Designing a minibinder against a bacterial single-stranded DNA-binding protein

How does a small helical protein grip a surface where greasy side chains sit among charges, next to a long, acidic tail? That is the problem posed by our target, a bacterial single-stranded DNA-binding protein. Every structure and effect on binding here is computed, judged from a model's assessment of the interface rather than measured.

The target: MSFNKIILVGNLGKDPELRYTPQQLAVCSFTMATNDRRKDKAGEWQNIATWFKVTLWGRQAETASKYLSKGRPVYIEGRLGVEEWTDRDNNTRYTLAVNATDMQFIGSREDAGAGSYASDSDDMEAGFTGAPQPKAAAASAPPVAPAAADDDIPF

Our first baseline, a 69-residue binder with two helices: GKAEAWLERKMKERYELKQENLQAMKDYYIAEGDKNWERKLREQRAFYAADMKEYRKRLMELIRRAEAQ

Structure prediction before any mutation:
């Protein structure tokens, strides 16, 4: 049996669209881009975007719809497929489709859900130790699902 | 012990999530009139089986690191 798994880190191209099945199960879709840099024939660096259609299901679909928006960074794991379709001019087109199994927010929980202002770097505590060092929290913070923190390791 | 109970709970939670996702996929594909829904579901189940094995490995590594501290 063949198998693939794709891992993506990129940015949403549009706000998530949430729908419900007749049995009231959530389905959420959005586009996302991953970027690569490549020199063209003139020697100039160009940004090459690869676009994916991402679909999330169930509770993850509701979470994505609630916390993600256009332009936001996201981590996606899933199964990659290629969807073929015919456009109105009768041309064959292809969509890179990801049936997501995992999603993680990139950044703080505040960035994922509320548009928080914690990015002022907590000037009351850190800025007075002087260094314009960025806090490592954003760089070292793993993506966090809203419900995970208090039962990681019981011993 | 506590490590085994924690692991079993995490595995169960992920399994239940994936079963909910499979049901949503089935309902969606059938509602859209997708004639390949059975094949798509079968393939997704196989994908989740592999995913569950990898997830277990990740959790076991976390336990091992916590016990080494």
């Amino acid at each position: 049996m063949s198998f693939n798994k794709i891992i993506l880190v990129g940015n949403l191209g549009k706000d998530p669209e949430l729908r419900y099945t007749p049995q009231q199960l959530a389905v959420c879709s959005f586009t996302m881009a991953t970027n690569d840099r490549r020199k063209d024939k003139a020697g100039e660096w160009q940004n090459i975007a690869t676009w994916f259609k991402v679909t999330l299901w169930g509770r993850q679909a509701e979470t994505a719809s609630k916390y993600l928006s256009k332009g936001r960074p996201v981590y996606i794991e899933g199964r990659l497929g290629v969807e073929e379709w015919t456009d109105r001019d009768n041309n064959t087109r292809y969509t890179l489709a990801v049936n997501a199994t995992d999603m993680q927010f990139i950044g703080s929980r505040e960035d994922a859900g509320a548009g928080s202002y914690a990015s002022d770097s907590d000037d009351m505590e850190a800025g007075f130790t002087g260094a314009p060092q960025p806090k490592a929290a954003a760089a070292s913070a793993p993506p966090v699902a809203p419900a995970a923190a208090d039962d990681d390791i019981p011993f | 012990g506590k490590a085994e109970a924690w692991l079993e709970r995490k595995m169960k939670e992920r399994y239940e999530l994936k079963q909910e996702n499979l049901q949503a996929m089935k309902d969606y594909y059938i509602a859209e009139g997708d004639k390949n829904w059975e094949r798509k579901l079968r393939e997704q189940r196989a994908f989740y089986a592999a995913d569950m094995k990898e997830y277990r490995k990740r959790l076991m590594e976390l336990i091992r690191r916590a016990e080494a501290q």

We begin in helix 1 with Lys18 to Asn and Ala24 to Trp, a large predicted loss. In the baseline, Lys18 hydrogen-bonds to the backbone of target Thr101, and Ala24 rests against target Leu25 and Trp57. The variant cannot be placed reliably, perhaps because an indole cannot fit where a methyl sits.

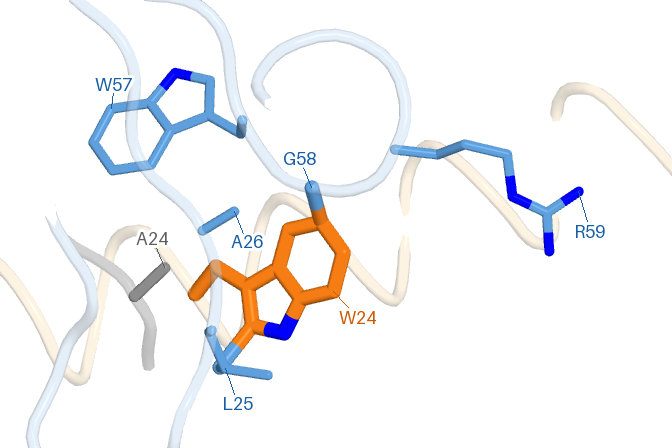
Ala24 to Trp, with the old side chain gray, the new one orange, and target residues, including Leu25 and Trp57, blue. Each close-up shows one of several predicted models, with close polar atoms joined by dashes; the description keeps to bonds found in a majority of the models.

Arg9 to Tyr with Ala24 to Tyr also ranks far lower. Arg9 gives up its salt bridge to target Asp151, and no dependable arrangement emerges. Bulk at binder position 24 is the shared suspect.

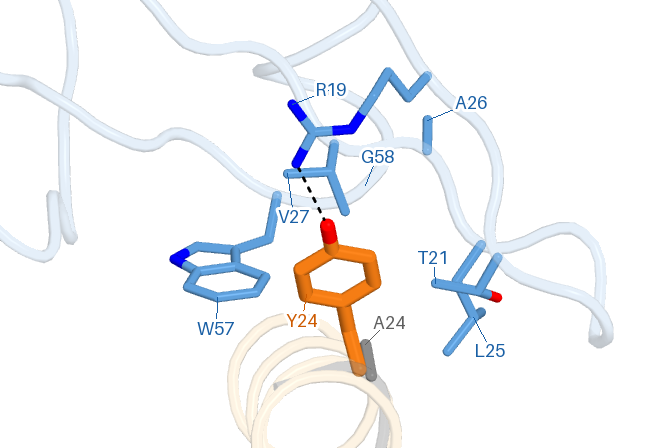
Ala24 to Tyr, near target Leu25, Val27 and Trp57.

Next, Leu17 to Met brings a predicted gain and becomes the baseline. Both side chains lie against target Gln60, while binder Lys2 and Tyr29 lose contacts. Flexible methionine may fit more comfortably, but the contacts do not explain the gain.

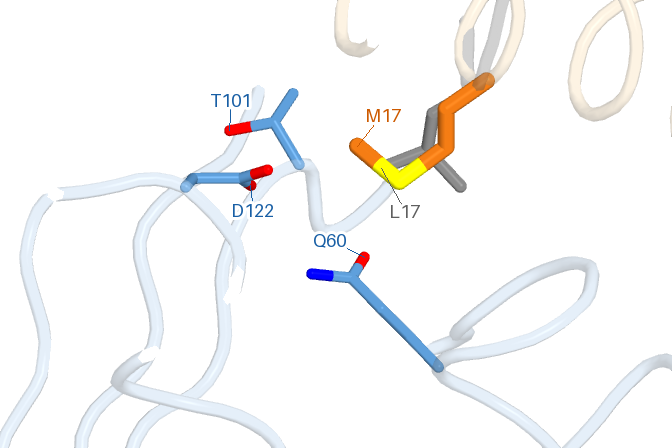
Leu17 to Met near target Gln60, with the old binder laid onto the new pose.

For Asp27 to Glu with Tyr55 to Thr, the predicted effect is strongly negative. Asp27 meets target Thr21 and Gln23, whereas Tyr55, in helix 2, only grazes the target. The variant's placement is uncertain; possibly the tyrosine supports the binder's own fold.

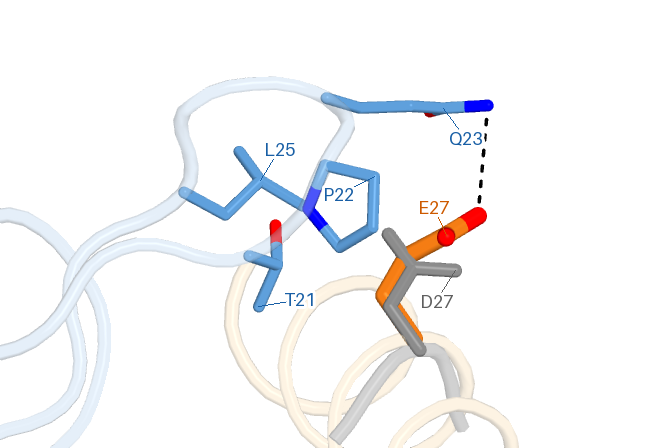
Asp27 to Glu, beside target Thr21 and Gln23.

Met17 to Tyr with Asp51 to Gln is expected to give a much weaker binder. Met17 touches target Gln60, and Asp51 pairs with target Lys5. Extra bulk or the lost charge could be responsible, with no reliable structure to decide.

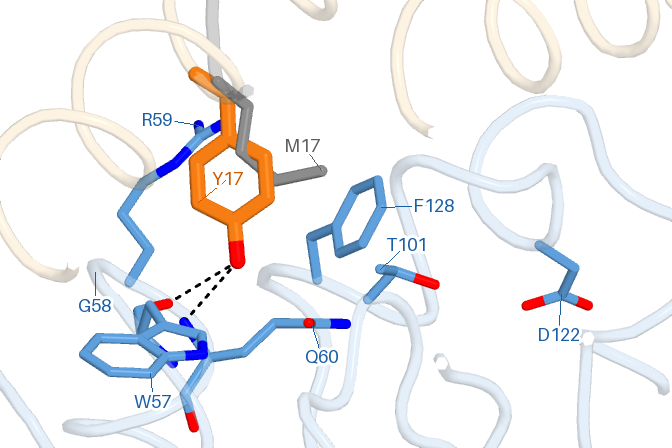
Met17 to Tyr, near target Trp57 and Gln60.

In helix 2, Phe47 to Ala with Tyr48 to Leu ranks far lower. Phe47 nestles among target Phe3, Lys5, Gly78, Arg79 and Thr101, the last also touched by Tyr48. Removing both rings probably hollows out this patch, and the complex becomes ill defined.

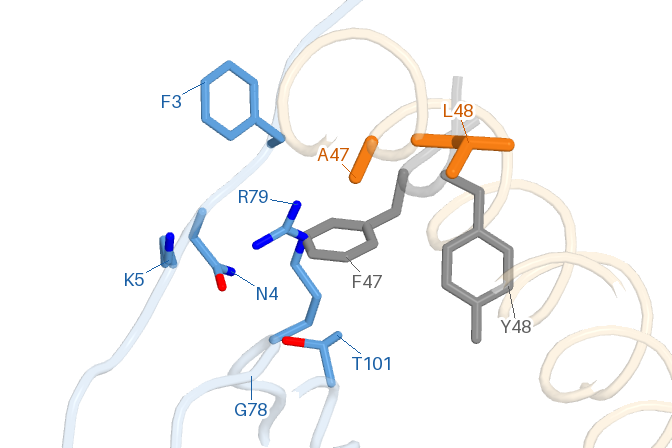
Phe47 to Ala and Tyr48 to Leu, near target Phe3, Arg79 and Thr101.

Phe47 to Leu with Leu59 to Val is another large predicted loss, again without a trustworthy structure. Leu59 makes no lasting target contact, so leucine may be a poor substitute for the flat ring at 47, though valine could also weaken the helix.

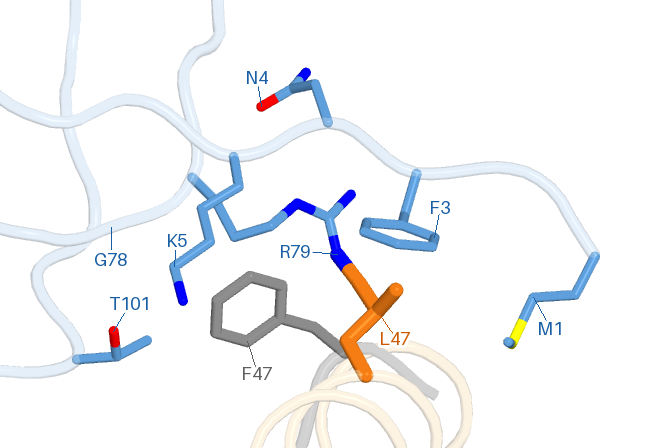
Phe47 to Leu, among target Phe3, Lys5 and Arg79.

Now Asp27 to Glu comes with Gln44 to Met, and the predicted effect is positive. The longer Glu27 hydrogen-bonds to target Thr21 and Gln23, including the latter's backbone. Met44 lies against target Arg79 and Asn99, which glutamine only brushes. Both edits join the baseline, casting suspicion back on Tyr55 to Thr.

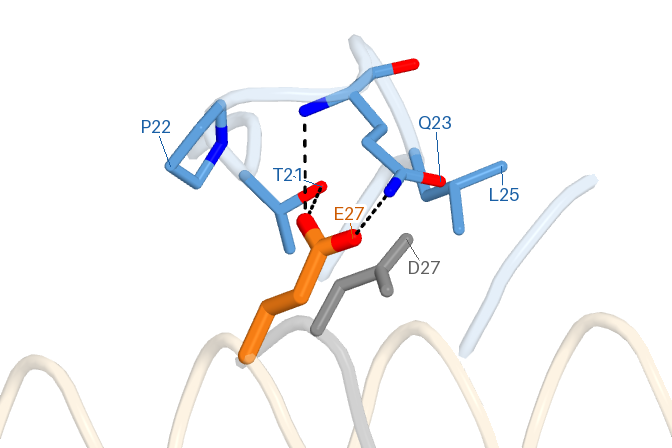
Asp27 to Glu, with target Thr21, Pro22 and Gln23.

Ala31 to Glu leaves the ranking about level. Alanine has no regular partner and glutamate merely skims target Pro22, suggesting a peripheral position. We keep alanine.

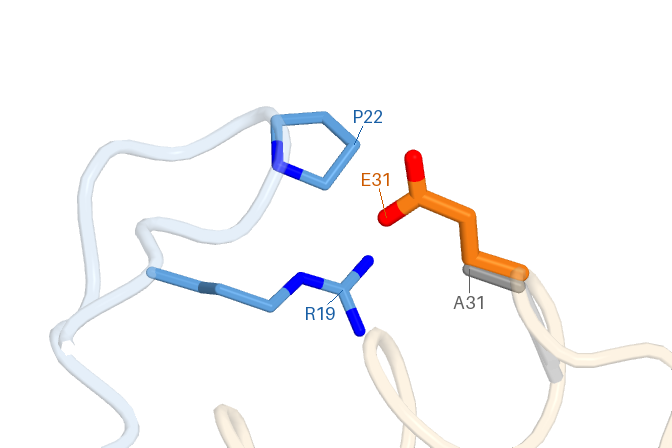
Ala31 to Glu, near target Arg19 and Pro22.

Lys2 to Tyr with Tyr48 to Gln gives a large predicted loss. The binder moves, and these positions lose touch with target Pro154 and Thr101, respectively. Both steps replacing Tyr48 fare badly, hinting that its ring matters.

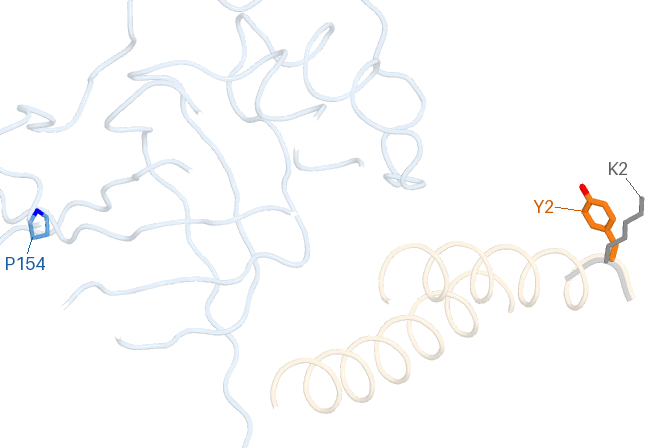
Lys2 to Tyr, with target Pro154.

With Asn21 to Trp and Glu27 to Trp, we expect a far weaker binder. Asn21 sits against target Trp57, and Glu27 supplies its hydrogen bonds. The variant finds no convincing position, plausibly because the indoles crowd the interface.

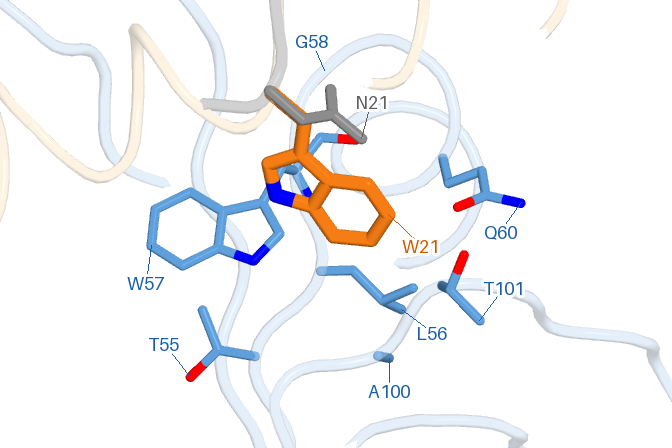
Asn21 to Trp near target Trp57 and Gln60, with the variant laid onto the earlier design's pose.

Glu27 to Asp with Glu67 to Ala is predicted to be neutral, so the baseline stands. Asp27 still touches target Thr21 and Gln23 but lacks the hydrogen bonds, and Ala67 drops a faint contact with target Phe155. So Met44 may explain more of the earlier gain, although new contacts between binder Tyr28 and target Arg19 could be compensating here.

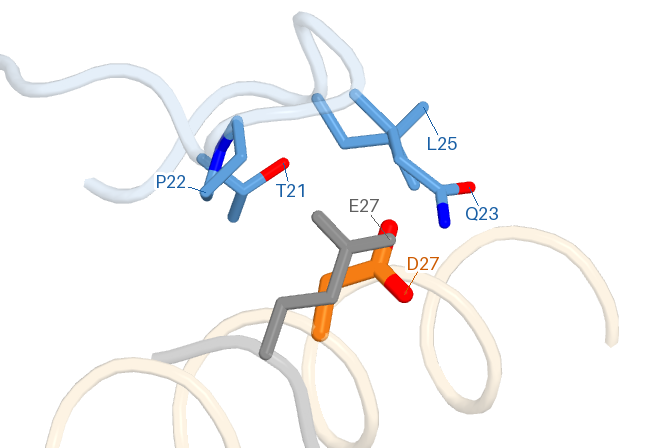
Glu27 to Asp, beside target Thr21 and Gln23.

Lys2 to Phe with Glu32 to Tyr also ranks about the same and is not kept. Position 2 trades target Pro154 for Met124, Gly127 and Phe128, while position 32 loses its salt bridge to target Arg19. The two effects may cancel.

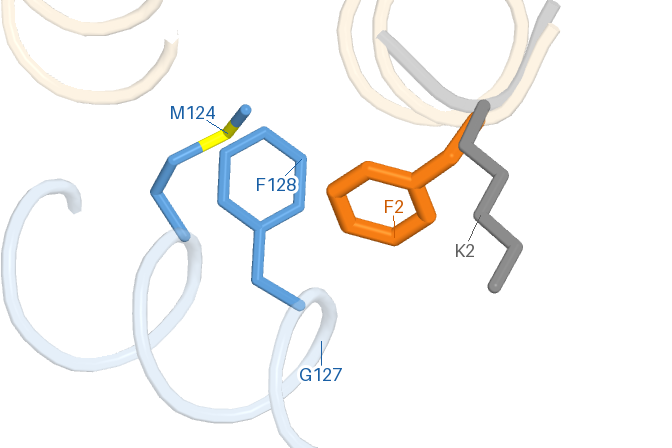
Lys2 to Phe near target Met124, Gly127 and Phe128, with the old binder laid onto the new pose.

The predicted effect of Lys10 to Gln with Glu43 to Gln is negative. Their respective salt bridges to target Asp152 and Arg79 disappear, and the binder repositions. Gln43 still touches that arginine, suggesting that charge offers something contact alone does not.

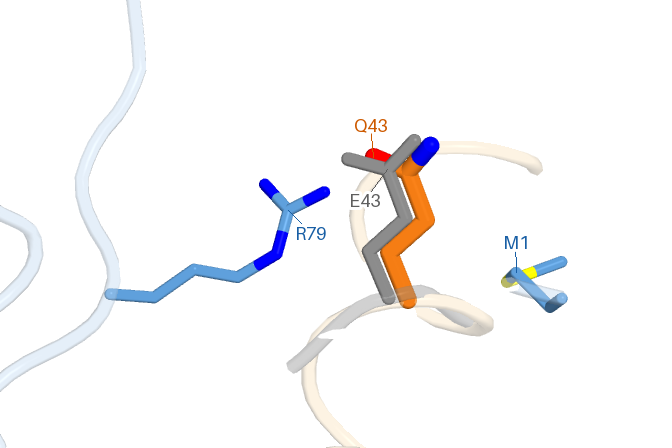
Glu43 to Gln, with target Met1 and Arg79.

Ala24 to Gly with Glu61 to Gln ranks lower. Position 61 has no consistent target partner either way, but glycine lacks the methyl that meets target Leu25, and neighbouring contacts loosen. Alanine seems to suit a tight space while also favoring the helix.

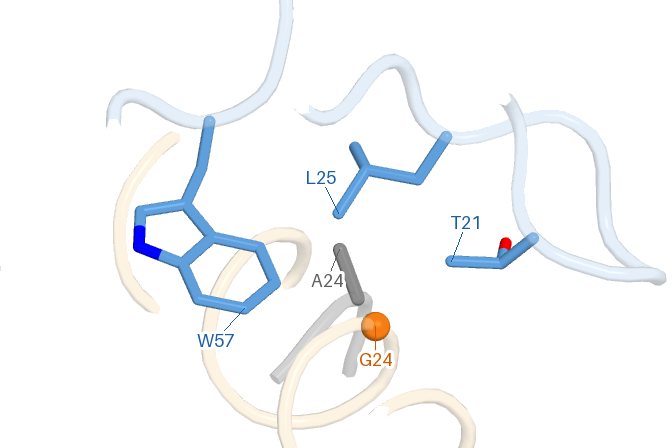
Ala24 to Gly, near target Thr21, Leu25 and Trp57.

Glu27 to Lys with Glu67 to Arg produces a large predicted loss. The binder shifts, Lys27 meets target Thr21 and Gln23 without hydrogen bonds, and Arg67 leaves target Phe155. Since aspartate is tolerated without those bonds, lysine's charge or length is a likelier problem.

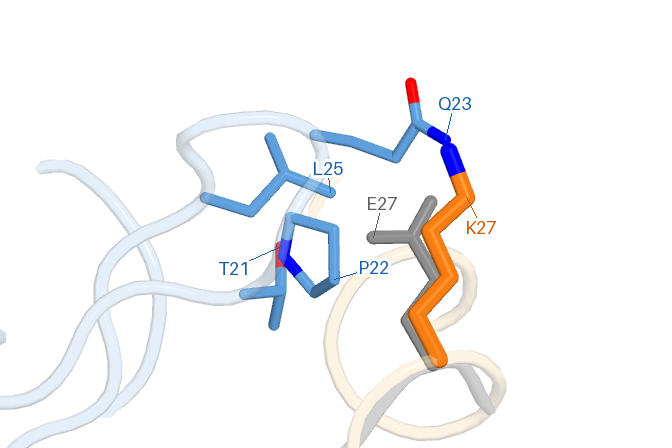
Glu27 to Lys, beside target Thr21 and Gln23.

Lys2 to Ala with Lys18 to Leu produces a large predicted gain, and both enter the baseline. Position 2 releases target Pro154, while position 18 exchanges its hydrogen bond to target Thr101 for nonpolar contact with Phe155, the target's terminal residue. The complex rearranges, and binder Tyr15 now engages target Ile153, Pro154 and Phe155. Together, the edits appear to give the tail's hydrophobic tip a new seat.

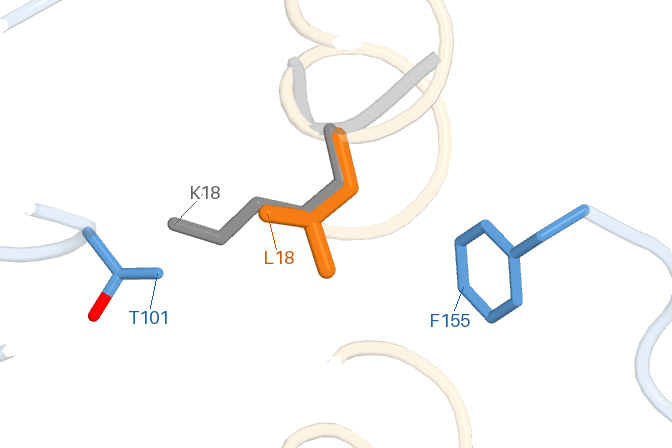
Lys18 to Leu with target Thr101 and Phe155, the old binder laid onto the new pose.

Glu27 to Lys with Lys53 to Ala is expected to weaken binding. Position 27 again loses its hydrogen bonds, and Ala53 forfeits a salt bridge to target Asp151. Contacts along the tail reshuffle, and either edit could contribute.

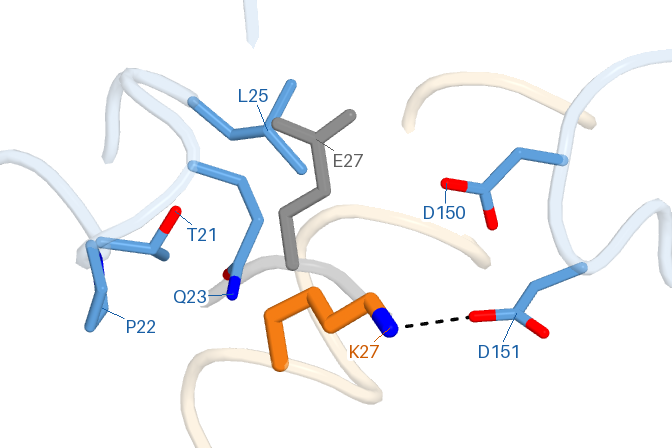
Glu27 to Lys, with target Thr21, Gln23 and Asp151.

The best design overall ranks far higher than the start. It carries Lys2 to Ala, Leu17 to Met, Lys18 to Leu, Asp27 to Glu and Gln44 to Met.

Its sequence: GAAEAWLERKMKERYEMLQENLQAMKEYYIAEGDKNWERKLREMRAFYAADMKEYRKRLMELIRRAEAQ

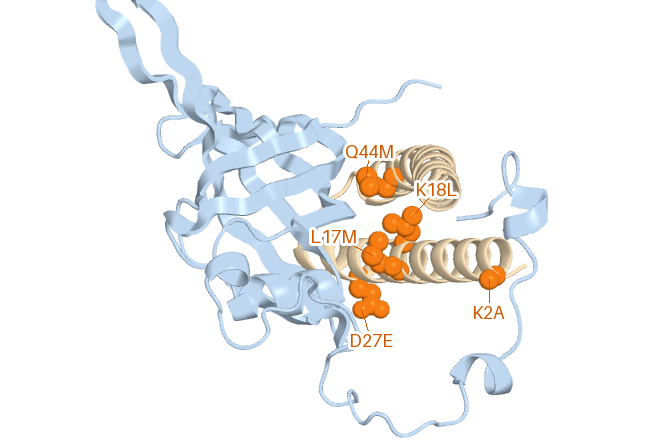
The final complex, with the target pale blue, the binder pale orange, and side chains that differ from the start as orange spheres.

So what does this target want? Most edits come in pairs, so the lessons for single positions are inferences. The predictions favor aromatic rings at binder positions 47 and 48, methionine at 17 and 44, and alanine at 24, against target Leu25 and Trp57. They also favor a largely nonpolar seat for target Phe155, with binder Leu18 alongside Tyr15, Leu22, Tyr48 and Met52.

Around these patches, they favor an acidic side chain at binder position 27 and complementary charges: binder Glu43, Asp51 and Lys53 facing target Arg79, Lys5 and Asp151, respectively. They argue against bulky rings at binder positions 21, 24 and 27, glycine at 24, lysine at 27, and trimming the aromatic side chains of helix 2.